# Changing a nanobody against acetoacetate–CoA ligase

The starting design is a nanobody set against helices and strands of a bacterial acetoacetate–CoA ligase. Every complex here is a computer model, so the binding outcomes are predictions, not measurements.

Target: MRIGTAEIYRVVEQVSGVIDSLVVCCELKDGGFYMPLFVQLADNMTLNENLIHEIKTELRTKCSPRHIPDEILIISEIPYTLTGKKMEIPVRKVLMGNPVNTAFNIDSMKNPKSIDYFLKLSQKLM

Starting nanobody: EVQLVESGGGLVQPGGSLRLSCAASDYTIITFAMGWYRQAPGKGREFVAAILPTGATKYADSVKGRFTISRDNSKNTVYLQMNSLRAEDTAVYYCAAVSLSVRITRYWGQGTQVTVSS

Folding the sequences together gives this model.
């Protein structure tokens, strides 16, 4: 199942306190999907149950139940290419098990520090 | 709060097999990275295997090819199939759930004993 990401960004990024977002959809071996939504929040905001509920409600009402992500995750920076595109494919590759330094080419990134989240995740799994 | 309960441990002869289960309650594991760790007497806790929500897996070198981690999200359960068991696999095996949030947090089960001896 394929979901248009632009529709999600238009809804999510209008929610008060959400300044940026990135969604990926990972196809699982059993034919299901895992669709996490990463959000960057305004300073002093936390990703609490109320905000999670608001994001999901907005996606359900303005898009569809199929647009509701399986997880909403906080991240300090969304990774971008030098040309200003959200780096959905490298993030999906990392979540599918590829090493961070092969999924991301830091020379092509606007904000290479954004990979720190994924490096920390890899360390914590050990 | 995530609650994890391991089961399936026991006494087995070298070369035998066991299947460990880890059932989660009070939270759905679909969004967690799940793992197995083990601790032998007098040693530190060591990584055995991990599985991401996507199904991507990673194994310690000492168990690669013998152990298989899997997840069944419909049963909210993670498994460790242990084949070709050796005496050095004797340990308490712990299930862990790792939140993918910015404050990456690991939650532990209470452990299940695996003993490999004649």
């Amino acid at each position: 199942m394929r979901i248009g990401t632009a529709e999600i960004y238009r809804v999510v990024e209008q929610v008060s306190g959400v300044i940026d977002s990135l969604v990926v959809c990972c196809e699982l071996k059993d034919g299901g999907f895992y669709m996490p939504l990463f959000v960057q929040l305004a300073d002093n905001m936390t990703l609490n149950e109320n905000l999670i509920h608001e994001i999901k409600t907005e996606l359900r009402t303005k898009c569809s139940p199929r647009h509701i992500p399986d997880e909403i995750l906080i991240i300090s920076e969304i990774p971008y290419t030098l040309t200003g595109k959200k780096m959905e494919i490298p993030v999906r590759k990392v979540l599918m098990g590829n090493p961070v330094n092969t999924a991301f080419n830091i020379d092509s990134m606007k904000n290479p520090k954004s990979i720190d989240y994924f490096l920390k995740l890899s360390q914590k799994l050990m | 709060e995530v609650q994890l309960v391991e089961s399936g441990g026991g006494l087995v002869q070298p070369g035998g097999s066991l299947r460990l289960s880890c059932a989660a309650s009070d939270y759905t594991i679909i969004t967690f990275a799940m793992g197995w760790y083990r601790q032998a007497p007098g040693k530190g806790r060591e990584f055995v295997a991990a599985i991401l929500p996507t199904g991507a897996t990673k194994y310690a070198d000492s168990v690669k090819g013998r152990f298989t981690i899997s997840r069944d999200n419909s049963k909210n359960t993670v498994y460790l199939q242990m084949n070709s068991l050796r005496a050095e696999d004797t340990a308490v095996y712990y299930c862990a759930a790792v939140s993918l949030s910015v404050r990456i947090t690991r939650y532990w089960g209470q452990g299940t004993q695996v003993t490999v001896s004649s």

Residues are numbered sequentially along each chain, without an antibody numbering scheme. The nanobody's CDR2 loop lies against target Y34, L95 and M96, while CDR3 reaches target L73 and the helix carrying Y117, L121 and K124. Framework residues Y37 and F47 meet the target's last residues, L125 and M126. Each round changes the parent, the best design so far.

## L100I and S101F

What happens with L100I and S101F together in CDR3? The variant ranks far worse. The parent's L100 rests against target L73 and L121, and S101 skims L73 and Y117. The variant has no reliable pose, and neither change can be blamed alone.

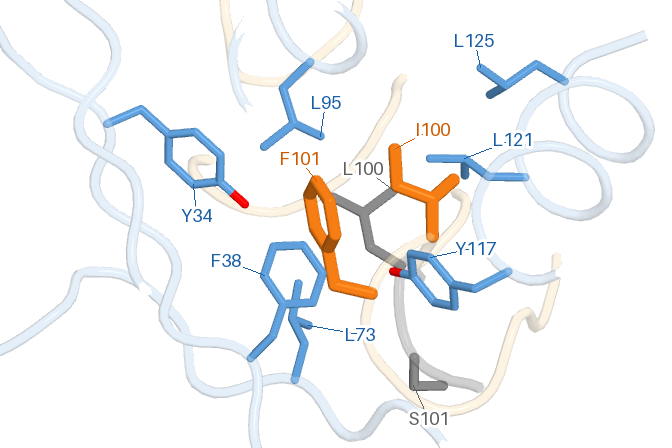
L100I and S101F laid onto the parent's pose near target L73, Y117 and L121, with old side chains gray, new ones orange and target residues blue. Dashes in these pictures mark polar contacts in a single prediction; the text counts only contacts that most of the models share.

## A56G and S101T

How do A56G in CDR2 and S101T fare? They rank worse. Glycine removes the methyl group that meets target M96, and threonine adds a branch at 101, but the resulting pose is too uncertain to interpret.

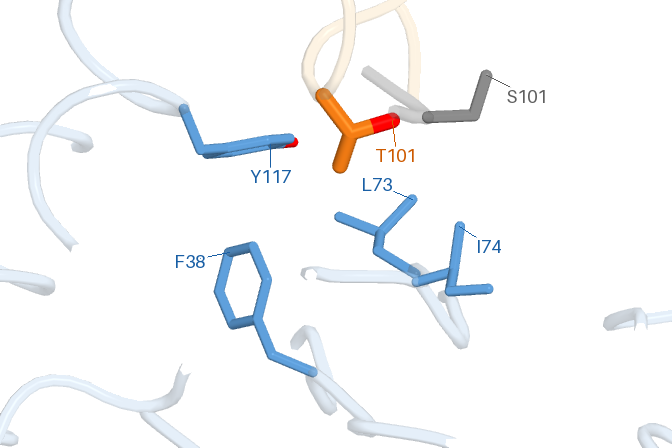
S101T laid onto the parent's pose near target L73, I74 and Y117.

## R106L

What does R106L do in CDR3? A weaker binder is expected. Arginine hydrogen-bonds to the backbone of target K124, which a leucine side chain cannot do. That loss may matter, though the variant's placement is uncertain.

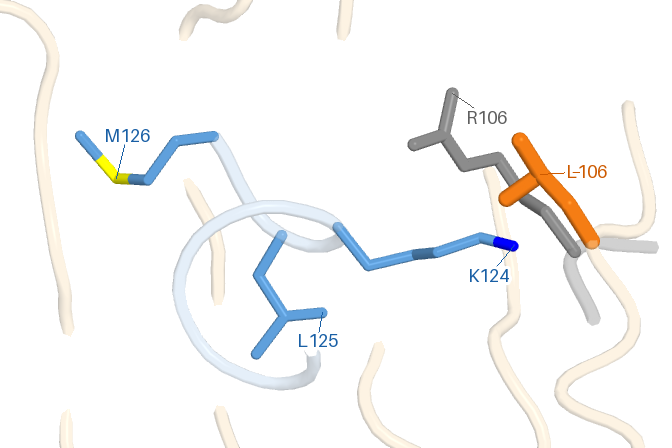
R106L beside target K124, L125 and M126.

## S101T

And S101T alone? It ranks worse. Serine only grazes target L73 and Y117, and threonine yields no dependable pose, so contacts offer no explanation. This change could account for the earlier result with A56G.

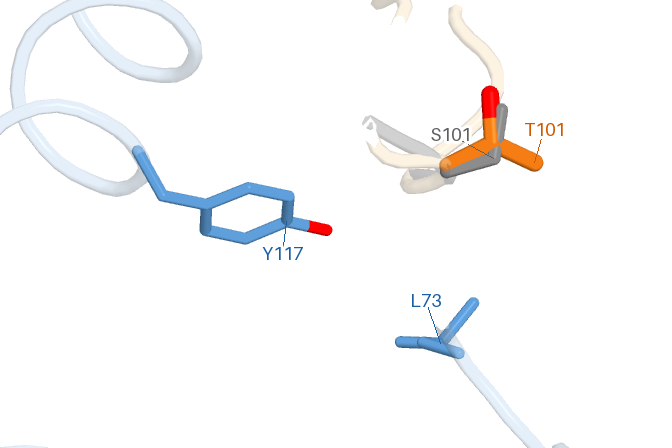
S101T near target L73 and Y117.

## L52I

What comes of L52I in CDR2? The design ranks worse. Leucine leans on target L95. Isoleucine is just as greasy but branches nearer the backbone, so shape may be responsible, although the model cannot place this variant firmly.

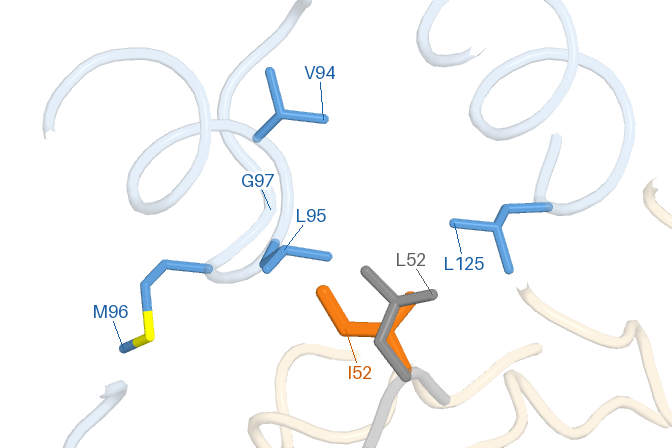
L52I near target V94, L95 and M96.

## L100Y

How does L100Y compare? It is expected to bind more weakly. A large ring with a hydroxyl may fit against target L73 and L121 less well than leucine does, but no trustworthy pose confirms this.

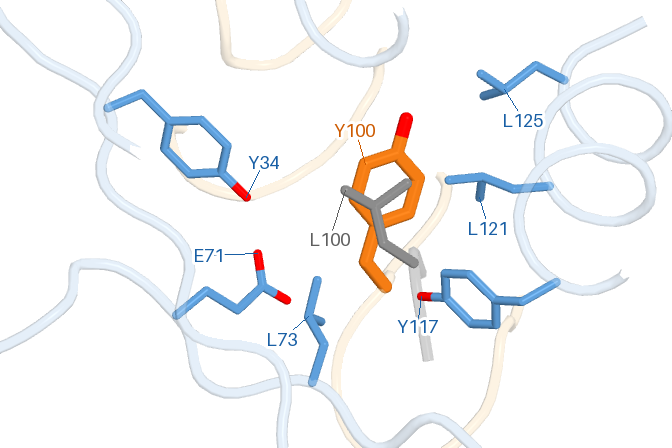
L100Y among target Y34, L73, Y117 and L121.

## A50E

What about A50E in CDR2? It ranks far worse. Alanine sits just within reach of target L125, and a charged glutamate could be costly beside that nonpolar side chain. The new pose is unresolved, and the starting design remains the parent.

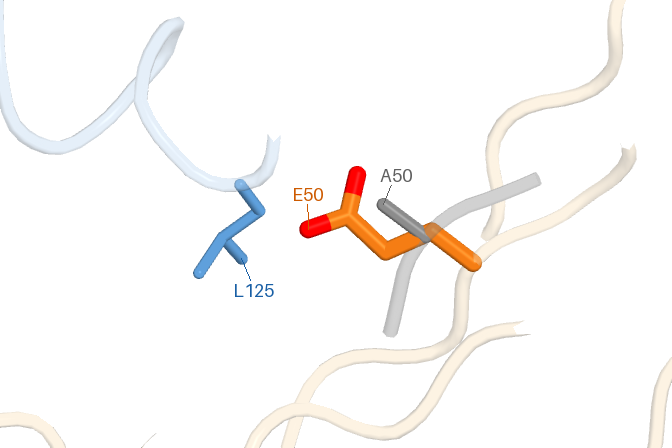
A50E next to target L125.

## K58L

Where does K58L in CDR2 lead? It ranks better and becomes the parent. Leucine keeps lysine's contact with target M126 and adds S122, while binder A50 settles against target L125. Some contacts fade, including binder L52 with target L95. An uncharged side chain plausibly suits the methionine better.

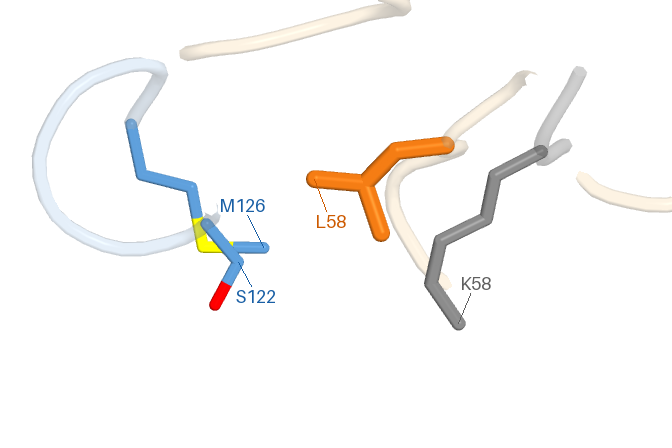
K58L with target S122 and M126.

## P53I

What follows from P53I in CDR2? A stronger binder is expected, and the change is kept. Isoleucine meets target Y34 as proline did, but the pose shifts. Binder F32 now reaches target L95 and L121, and binder I30 meets target E71, while L58 leaves target S122. The benefit may come from this reseating.

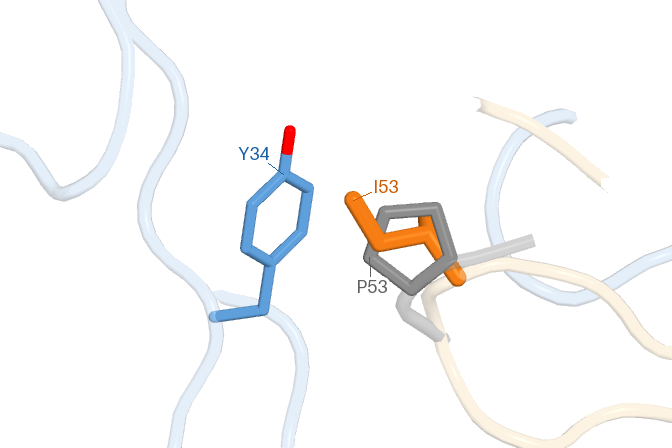
P53I beside target Y34.

## T54L and S101D

How do T54L and S101D do together? They rank far worse. Leucine in CDR2 adds contacts with target L28 and Y34 but gives up threonine's hydrogen bond to the target L95 backbone. Aspartate, like serine, only brushes target Y117. Either the lost bond or the added charge could be responsible.

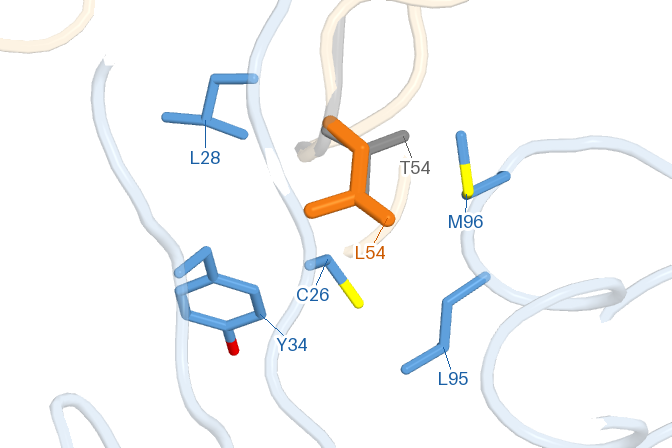
T54L among target C26, L28, Y34, L95 and M96.

## R106D

What does reversing a charge with R106D do? The variant ranks better and takes over as parent. Aspartate trades arginine's backbone hydrogen bond for a salt bridge with target K124, a likely source of the gain. Binder L100 also picks up target Y34 and P36, while binder T54 loses its hydrogen bond.

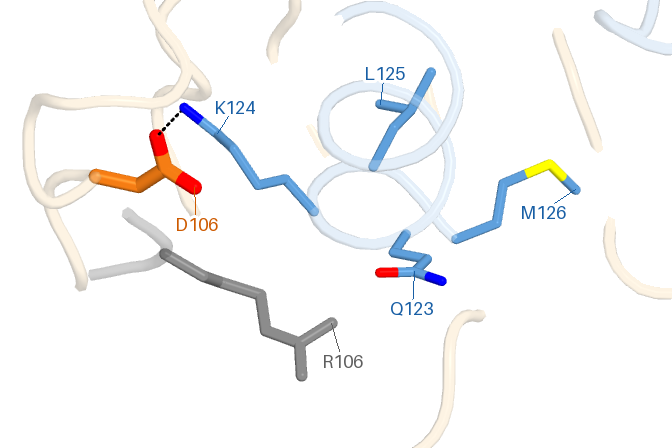
R106D near target Q123, K124 and L125.

## S101R

How does S101R fare in this parent? It is expected to be a far weaker binder. Arginine keeps serine's backbone hydrogen bond to target K124, forms a salt bridge with E71 and touches L73. Binder L100 and R103 lose target P36 and I74 respectively, so a disturbed loop may outweigh the new charge pair.

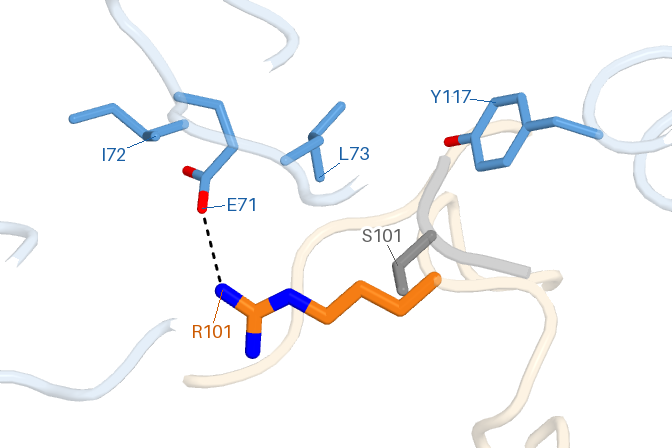
S101R near target E71, L73 and Y117.

## V98L

What is the effect of V98L in CDR3? It ranks worse. Both side chains lie against target K124 and L125, so the extra carbon finds no new partner. The contacts leave the drop unexplained.

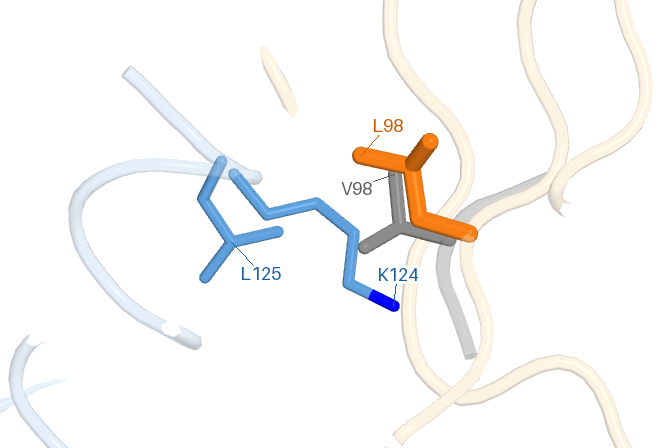
V98L against target K124 and L125.

## I104L

And I104L, further along CDR3? A much weaker binder is expected. In this pose, both isomers make only glancing contact with target K124, which cannot explain so large a drop. The loop's own shape may depend on isoleucine's branching.

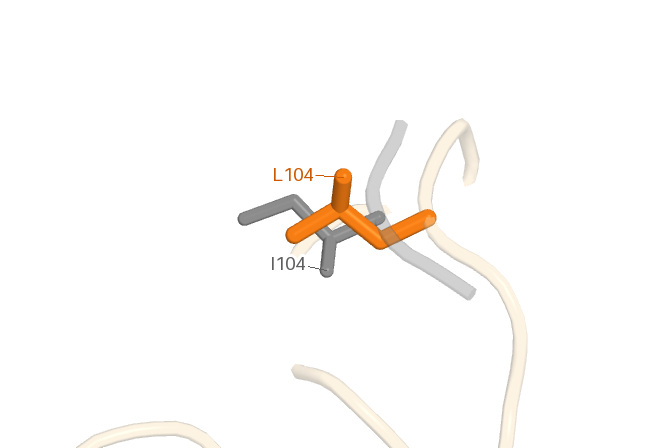
I104L, with no target residue close enough to be drawn.

## A33I

What does A33I bring to CDR1? The design ranks worse. Alanine scarcely reaches target L125, whereas isoleucine presses against both L121 and L125. Binder F32, however, loses target L95 and L121, suggesting that the added bulk displaces a useful neighbor.

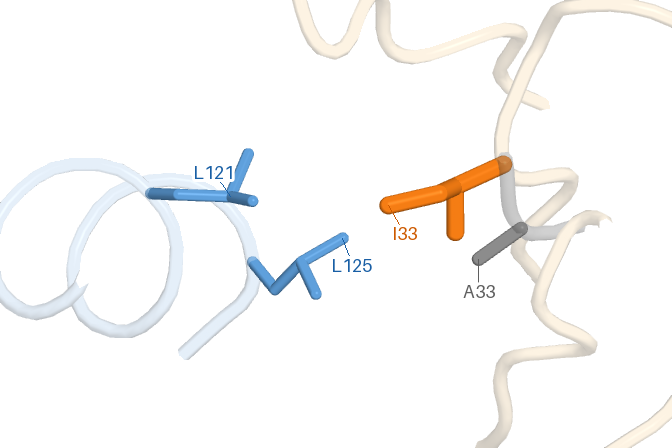
A33I with target L121 and L125.

## S101R and D106R

What happens when S101R is paired with D106R? The pair ranks better and is carried forward. R101 loses serine's backbone hydrogen bond to target K124 and only skims L73, while R106 swaps the salt bridge for a hydrogen bond to the K124 backbone. Binder F32, Y37 and L52 gain target Y34, M126 and L125 respectively. Since S101R ranks far worse alongside D106, its effect appears to depend on position 106.

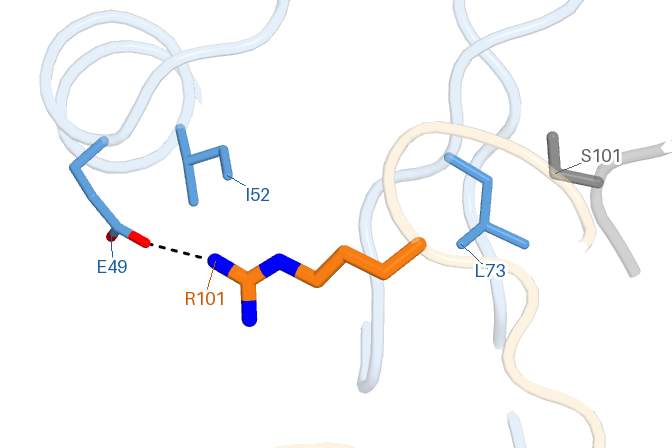
S101R near target L73, with the old binder laid onto the new pose.

## I104Y

How does I104Y compare with this parent? It ranks far worse. Isoleucine now lies along target Y117, K120, L121 and K124, and tyrosine keeps those partners. Binder R106, though, ends up near the like charge of target K124, and that repulsion may contribute.

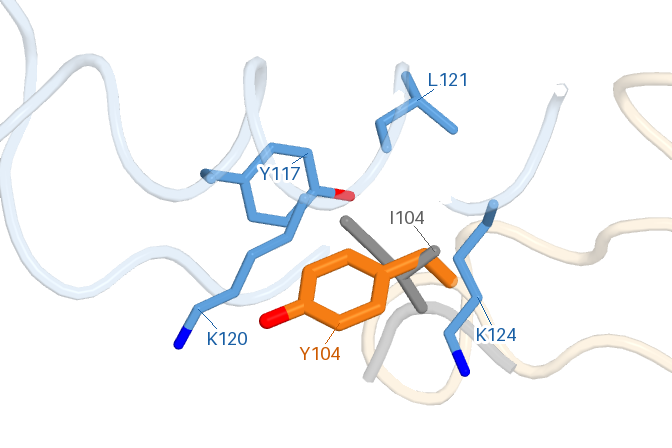
I104Y beside target Y117, K120, L121 and K124.

## The resulting design

The best design comes from the S101R and D106R round and differs from the start by P53I, K58L and S101R. It ranks far better than the start, with a confidently modeled interface.

Final nanobody: EVQLVESGGGLVQPGGSLRLSCAASDYTIITFAMGWYRQAPGKGREFVAAILITGATLYADSVKGRFTISRDNSKNTVYLQMNSLRAEDTAVYYCAAVSLRVRITRYWGQGTQVTVSS

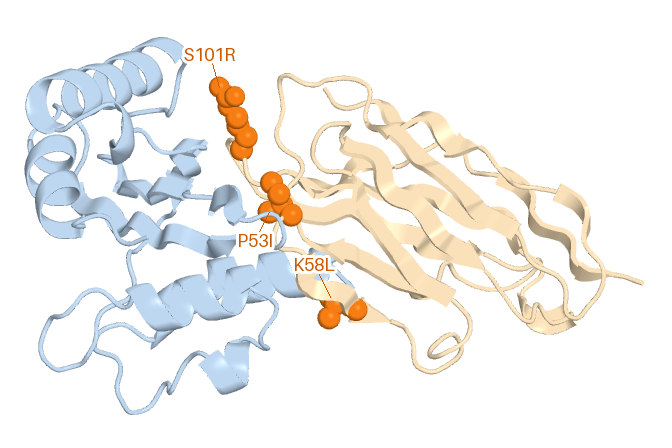
The final complex, with the target pale blue, the binder pale orange and side chains that differ from the start as orange spheres.

## What this target wants

The predictions favor nonpolar side chains of the right shape against the target's hydrophobic surface. Binder F32 and I53 cover target Y34, with F32 also reaching L95 and L121. Binder F47 and L58 meet target M126, L52 and V98 meet target L125, and L100 meets target L73. Binder I104 lies along the target helix from Y117 to K124.

Polar groups anchor this surface in the model. Binder T54 hydrogen-bonds to the backbone of target L95, Y37 to those of K124 and L125, and R106 to that of K124. Position 106 does better with a side chain able to bond to K124 than with leucine, and is best chosen together with 101: aspartate suits S101, while arginine at both ranks highest.

The predictions argue against glutamate at binder position 50, extra bulk at 33 or 98, tyrosine at 100 or 104, and swapping leucine and isoleucine at 52 or 104. Added contacts alone do not make a design rank better here.